User: The target is an N-acetyltransferase domain-containing protein.

Target sequence: MTEPPRKSELPRTPELRIRAATPADLDTVLAFWKTAAEGTSISDDRDGVERLVGRDPEALLVAELDGELVGTVIAGFDGWRCHLYRLAVHPERRRRGIGSVLLAAAEERFVRLGGRRGDAMVLVRNETAHHAWRAAGYQPEEKWRRWVKPLAEVSE

Starting minibinder: MTVEVRPDGEVVVRIRHDKPFLSAREKYRTRAAAVRVARRYLPDIRTVAVEYTYRSRGTVLVEVTAR

Modelled complex:
Amino acid sequence: MTEPPRKSELPRTPELRIRAATPADLDTVLAFWKTAAEGTSISDDRDGVERLVGRDPEALLVAELDGELVGTVIAGFDGWRCHLYRLAVHPERRRRGIGSVLLAAAEERFVRLGGRRGDAMVLVRNETAHHAWRAAGYQPEEKWRRWVKPLAEVSE
Amino acid sequence: MTVEVRPDGEVVVRIRHDKPFLSAREKYRTRAAAVRVARRYLPDIRTVAVEYTYRSRGTVLVEVTAR
């Protein structure tokens, strides 16, 4: 029978860590998005995210709370424009500033790379996200609509 | 601030802020300061990795690894 831990040996207060994802994280990130992100994306397959991280090792940021993945953001810089994708926080960990911490890290990256404006696509029906983005200093642009065309045609 | 030079040539700079949140600008300045220090030990930095740790006492530890 093990002795109970002394008070000085109790588990530390949880720590939130923000870092770039590595290839070893990608399966966990993809699984996380299925439960924590809204909408579907053709670009969320393993090959697509692997290419992102391979071309830009600092683009995909993860938040870990005591080793558990609790948030992500893609700070995408295409050499010209700054795009935010997949800002997601574990549903049971929301309203704890995790999203704000992730955004600040992404925005630091954009500023360092010479970016002057960040943008994000936010689902029209996601009222909670609209409030969060506005609180983070973003404004909706209601004049625009995204136009899309599939480029990869052969379906398997 | 602490600096660690590892046997494999990596240089790790750790900077502590006694505040619960760092703005993008504060993160930028902190990273830049850490890189300047790291360059004294590794003049030809090829990559920089940054990790932020937020602690319950309202501190943020910034760890910059240069290689």

All structures and effects here are computed by comparing predicted interfaces, not measured.

In the first trial, how would binding shift if the binder took on Arg31Tyr?

Model: It would likely weaken relative to the parent, the best design so far. The binder's helical Arg31 rests against the target's Arg112 despite their like charges. Tyrosine removes that repulsion, yet the model cannot place this variant reliably, so the cause is unclear.

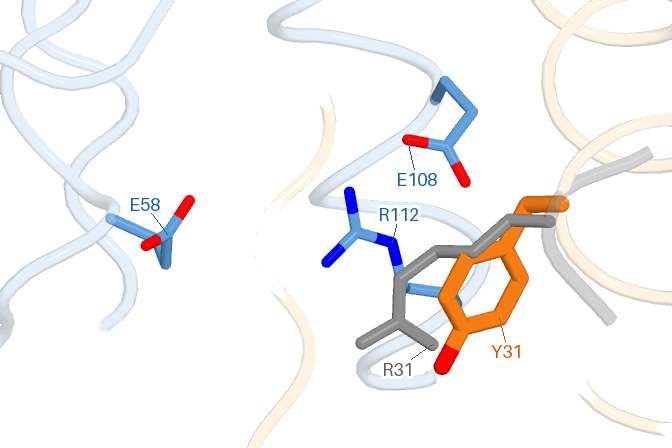
Arg31Tyr beside the target's Glu58, Glu108 and Arg112, with the old side chain gray, the new one orange and target residues blue. Dashes in these pictures mark polar contacts in a single prediction; the text counts only contacts that most of the models share.

User: Would Arg31Met strengthen the binder's grip?

Model: No, the predicted grip weakens sharply, again without a trustworthy placement. Neither an aromatic nor a flexible nonpolar side chain substitutes, suggesting that arginine offers something that outweighs the repulsion.

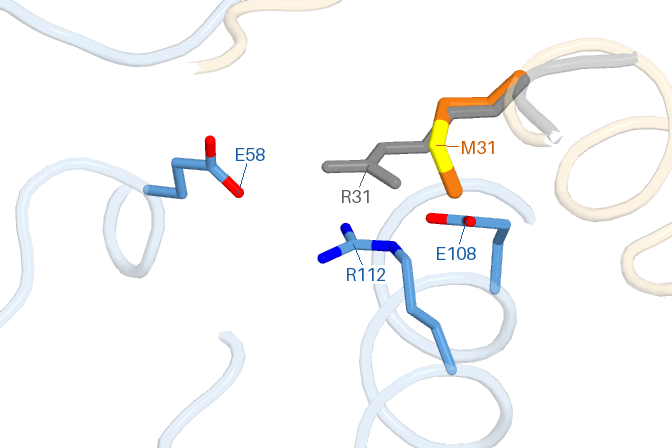
Arg31Met, overlaid on the parent's pose, near the target's Glu58, Glu108 and Arg112.

User: Does Glu51Asn weaken binding?

Model: Yes, greatly, in the prediction. Glu51, on the binder's third strand, forms a salt bridge with the target's Arg17. Neutral asparagine cannot keep that charge pairing, a plausible cause, although its position is unresolved.

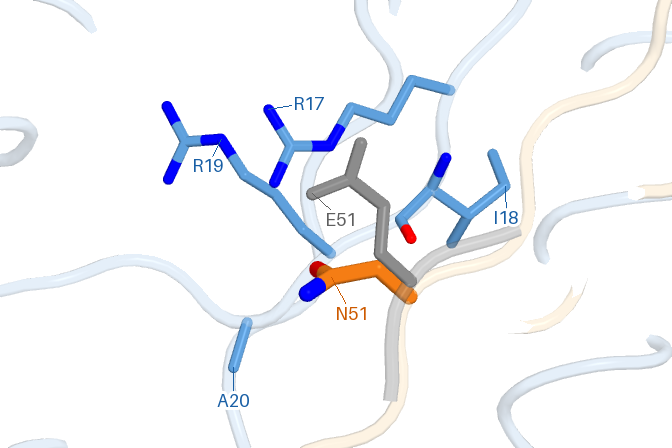
Glu51Asn with the target's Arg17, Ile18, Arg19 and Ala20.

User: How would binding shift with Val48Arg and Ala49Asn together?

Model: It would probably weaken a great deal. Both original strand residues only graze the target's Glu58, and the variant has no dependable binding geometry. Those contacts don't explain the loss, and neither replacement can be singled out.

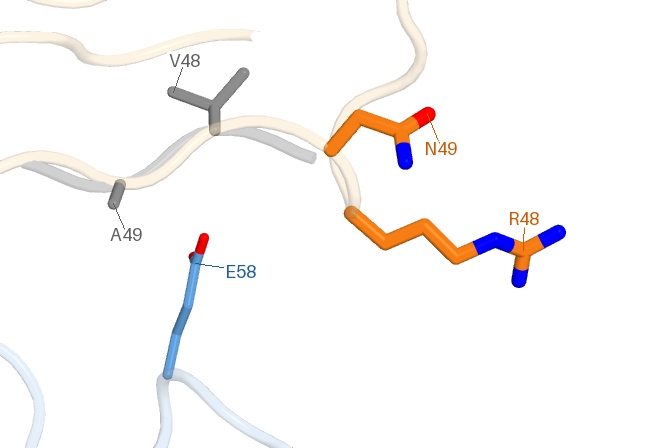
Val48Arg and Ala49Asn, overlaid on the parent's pose, near the target's Glu58.

User: Would Phe21Ile with Tyr54Met strengthen the grip?

Model: No, the modelled grip is much weaker, and the docking is uncertain. The binder's loop residue Phe21 covers the target's Ser100, Val101 and Ala104, while Tyr54, on the third strand, meets the target's Leu16, Ile18 and Val101. Removing both rings may leave this largely nonpolar patch poorly covered.

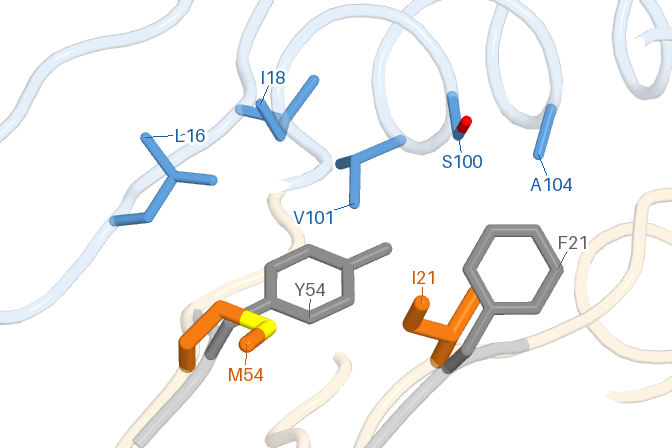
Phe21Ile and Tyr54Met, overlaid on the parent's pose, with the target's Leu16, Ile18, Ser100, Val101 and Ala104.

User: Does Thr53Ile weaken binding?

Model: No, it is predicted to strengthen it, and the variant becomes the parent. Both residues lie against Glu15 and Arg17 on the target's strand. Isoleucine keeps the beta branching that strands favor and may cover the nonpolar stems of those side chains better.

Elsewhere, the binder's Glu51 settles against the target's Arg17 and its Tyr52 reaches the target's Ala105, while its Ser56 loses a hydrogen bond to the target's Thr13.

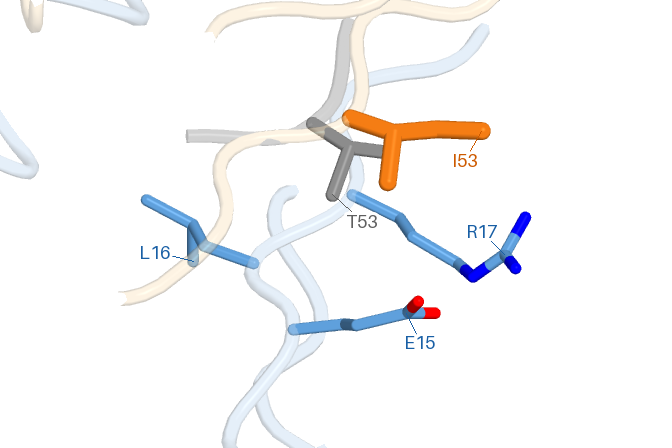
Thr53Ile with the target's Glu15, Leu16 and Arg17.

User: How would binding shift if the binder took on Tyr28Ile?

Model: It would likely weaken. In this parent, the helical Tyr28 leans on the target's Arg112. Isoleucine also reaches the target's Glu108 and Val111, and the binder's Arg31 gains a salt bridge to the target's Glu58.

However, the binder's Phe21, Ala24 and Lys27 lose touch with the target's Ser100, Glu107 and Ala104, respectively. The helix may sit less well without the ring.

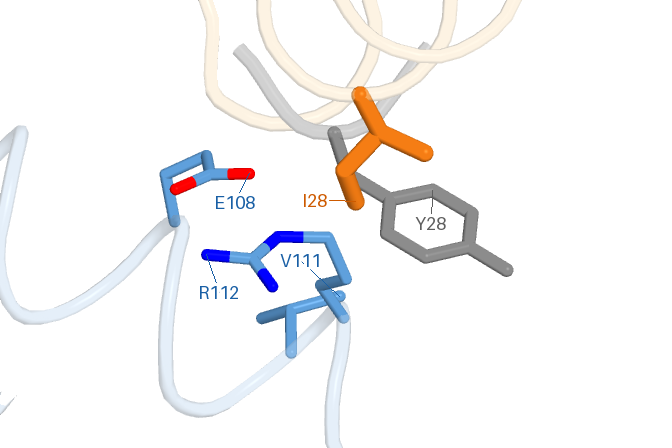
Tyr28Ile with the target's Glu108, Val111 and Arg112.

User: Would Val50Thr with Glu51Asp strengthen the grip?

Model: Yes, predicted binding strengthens, and both replacements carry forward. Thr50, like valine, only brushes the target's Ile18 and Arg19. Asp51 gives up glutamate's contact with Arg19 but keeps the salt bridge to the target's Arg17, which the binder's Glu63 now also pairs with. The shorter acid may make room for Glu63, though the two replacements' contributions cannot be separated.

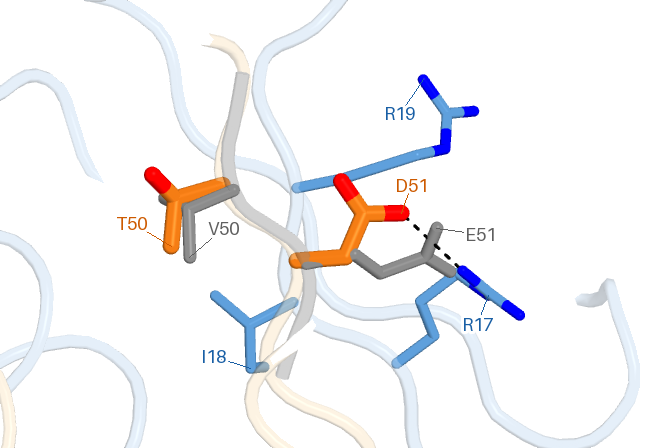
Val50Thr and Glu51Asp with the target's Arg17, Ile18 and Arg19.

User: Does Arg55His weaken binding?

Model: Yes, the model predicts a large loss and finds no convincing arrangement. Arg55, on the binder's third strand, forms a salt bridge with the target's Glu15. Histidine is shorter and mostly uncharged, so it probably cannot sustain that pairing.

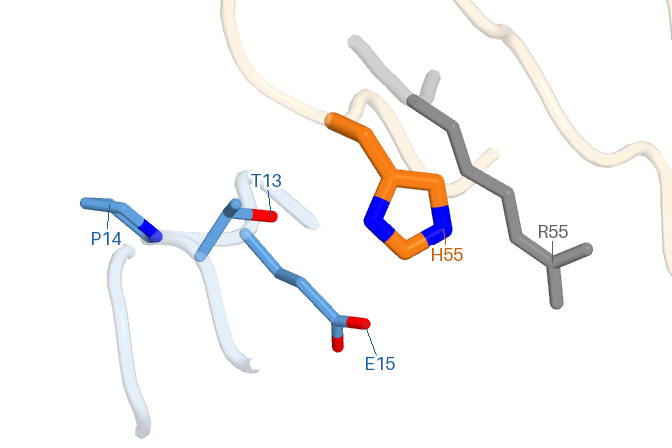
Arg55His with the target's Thr13, Pro14 and Glu15.

User: How would binding shift with Tyr28Asp?

Model: It would probably weaken severely, with the fit left in doubt. Tyr28 now lies across the target's Glu108, Val111 and Arg112. Aspartate loses that broad surface and could put negative charge near Glu108. Along with the isoleucine result, this suggests the site prefers a ring.

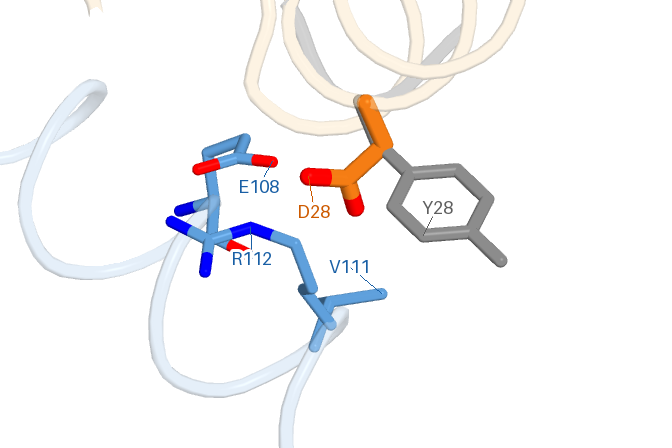
Tyr28Asp, overlaid on the parent's pose, with the target's Glu108, Val111 and Arg112.

User: Would Lys27Ala strengthen the grip?

Model: Yes, computed binding strengthens greatly, making this the new parent. Lys27, on the binder's helix, touches the target's Ala104, Ala105 and Glu108, whereas alanine touches only Glu108. The binder's Ala24 also leaves Glu108, and its Tyr54 side chain leaves the target's Leu16 and Ile18.

These losses don't explain the gain. Alanine may stabilize the helix or avoid crowding a long, charged side chain against the target's alanines.

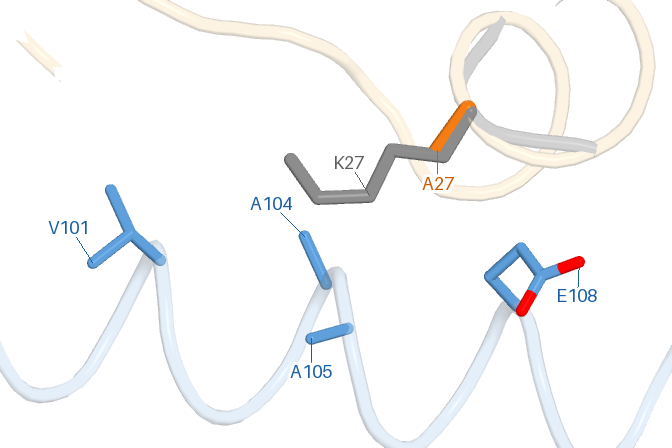
Lys27Ala with the target's Val101, Ala104, Ala105 and Glu108.

User: Does Phe21Leu weaken binding?

Model: Yes, according to the prediction. Leucine keeps the target's Ser100 and Val101 but misses Ala104. The binder's Tyr52 gains a hydrogen bond to the target's Glu108, and its Tyr54 regains the target's Ile18, but these apparently don't make up for the ring's reach.

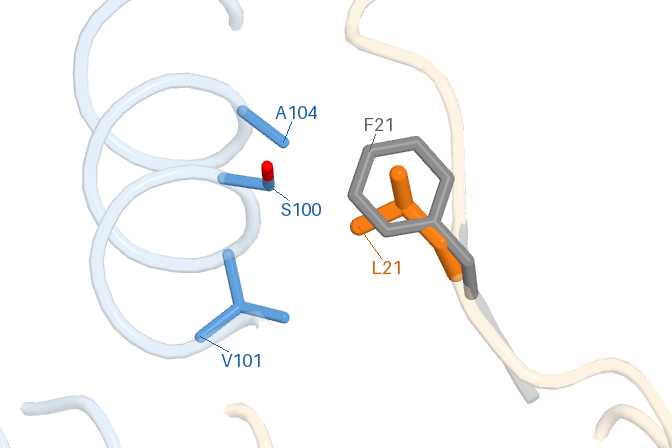
Phe21Leu with the target's Ser100, Val101 and Ala104.

User: How would binding shift if the binder took on Ile53Leu?

Model: It would likely weaken. Leucine still meets the target's Arg17 but loses Glu15, and the binder's Glu63 loses its salt bridge to Arg17. Since leucine and isoleucine are the same size, shape seems to matter here.

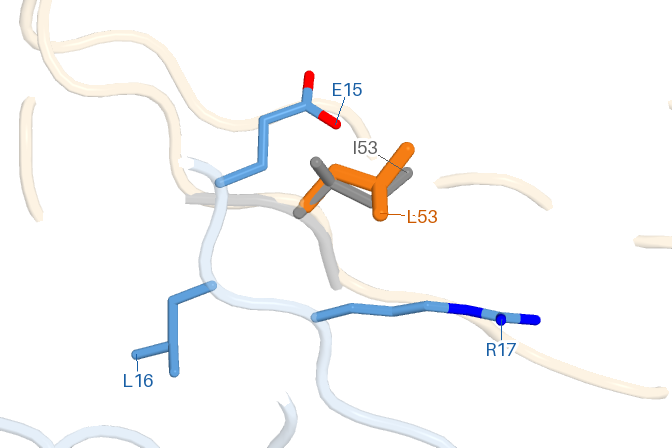
Ile53Leu with the target's Glu15, Leu16 and Arg17.

User: Would Asp51Trp combined with Ile53Leu strengthen the grip?

Model: No, the expected grip is far weaker. Trp51 lies against the target's Arg17 and Arg19 but forms no salt bridge. Leu53 again misses the target's Glu15 and the binder's Glu63 again releases Arg17, although its Tyr54 regains the target's Ile18. Ile53Leu alone costs less, so losing the acid at 51 probably adds to the damage.

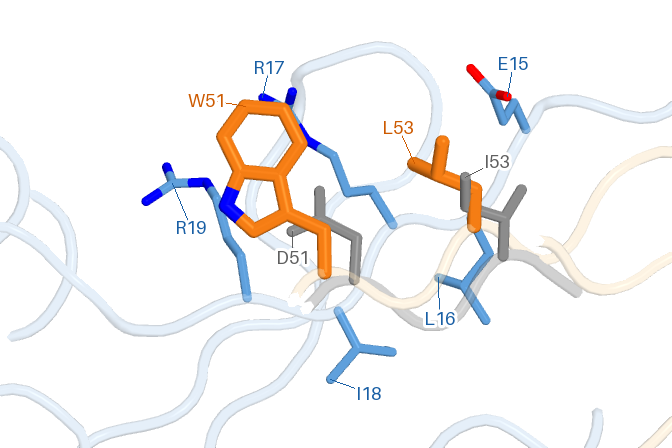
Asp51Trp and Ile53Leu with the target's Glu15, Leu16, Arg17, Ile18 and Arg19.

User: Does Tyr54Ser weaken binding?

Model: Yes, the predicted loss is large. Serine preserves the backbone hydrogen bond to the target's Leu16 but loses tyrosine's contact with the target's Val101. Strand pairing alone seems insufficient without a large side chain reaching the target's helix.

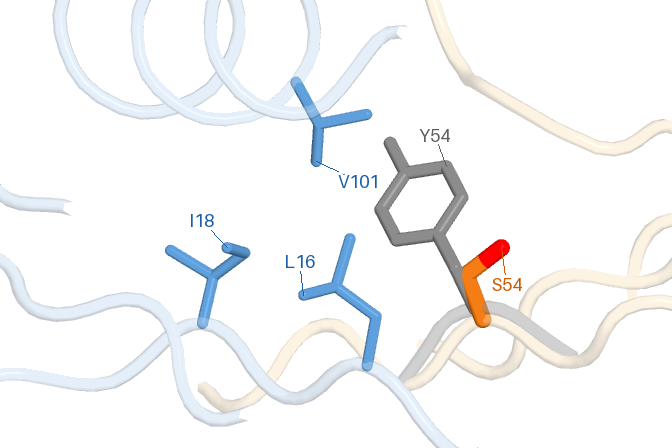
Tyr54Ser with the target's Leu16, Ile18 and Val101.

User: How would binding shift with Ile53Gln and Tyr54Val?

Model: It would probably weaken sharply, and no reliable complex emerges. Glutamine removes the branched, nonpolar surface facing the target's Glu15 and Arg17, while valine may be too short to reach the target's Val101. Either could contribute.

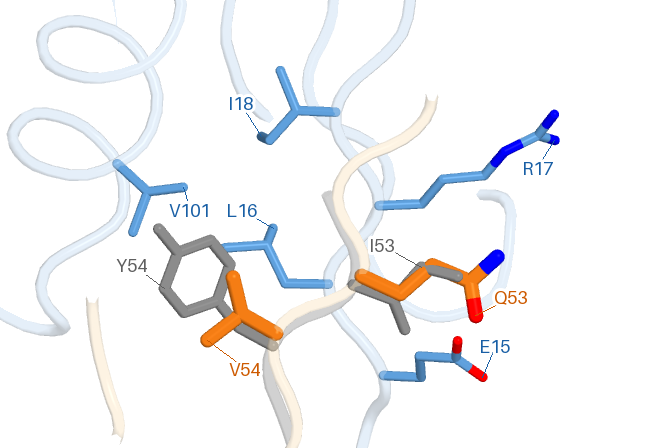
Ile53Gln and Tyr54Val with the target's Glu15, Leu16, Arg17, Ile18 and Val101.

User: Which design is best overall?

Model: The one carrying Lys27Ala, Val50Thr, Glu51Asp and Thr53Ile. It has a confidently modelled interface and is predicted to bind far better than the start.

Final sequence: MTVEVRPDGEVVVRIRHDKPFLSAREAYRTRAAAVRVARRYLPDIRTVATDYIYRSRGTVLVEVTAR

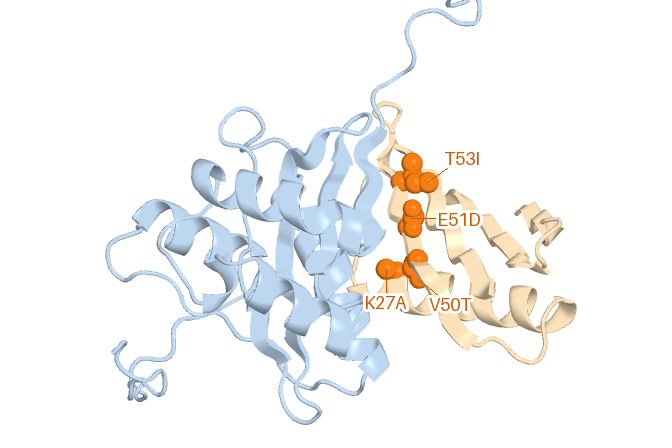
The final complex, with the target pale blue, the binder pale orange and side chains that differ from the start as orange spheres.

User: What does this target want from a binder?

Model: The predictions favor a strand that pairs with the target's, with backbone hydrogen bonds from the binder's Tyr52 and Tyr54 to the target's Ile18 and Leu16. They favor complementary charges there: Asp51, aided by Glu63, for the target's Arg17, and Arg55 for its Glu15. Between them, binder position 53 does best with nonpolar, beta-branched isoleucine.

Against the target's helix, they favor the binder's aromatic rings: Phe21 and Tyr54 around the target's Val101, and Tyr28 by its Val111 and Arg112. Binder position 27 prefers small alanine to lysine, and 31 prefers arginine despite the nearby like charge.

They disfavor replacing those rings with smaller side chains, removing the charge at binder positions 31, 51 or 55, putting leucine at 53, and combining Arg48 with Asn49.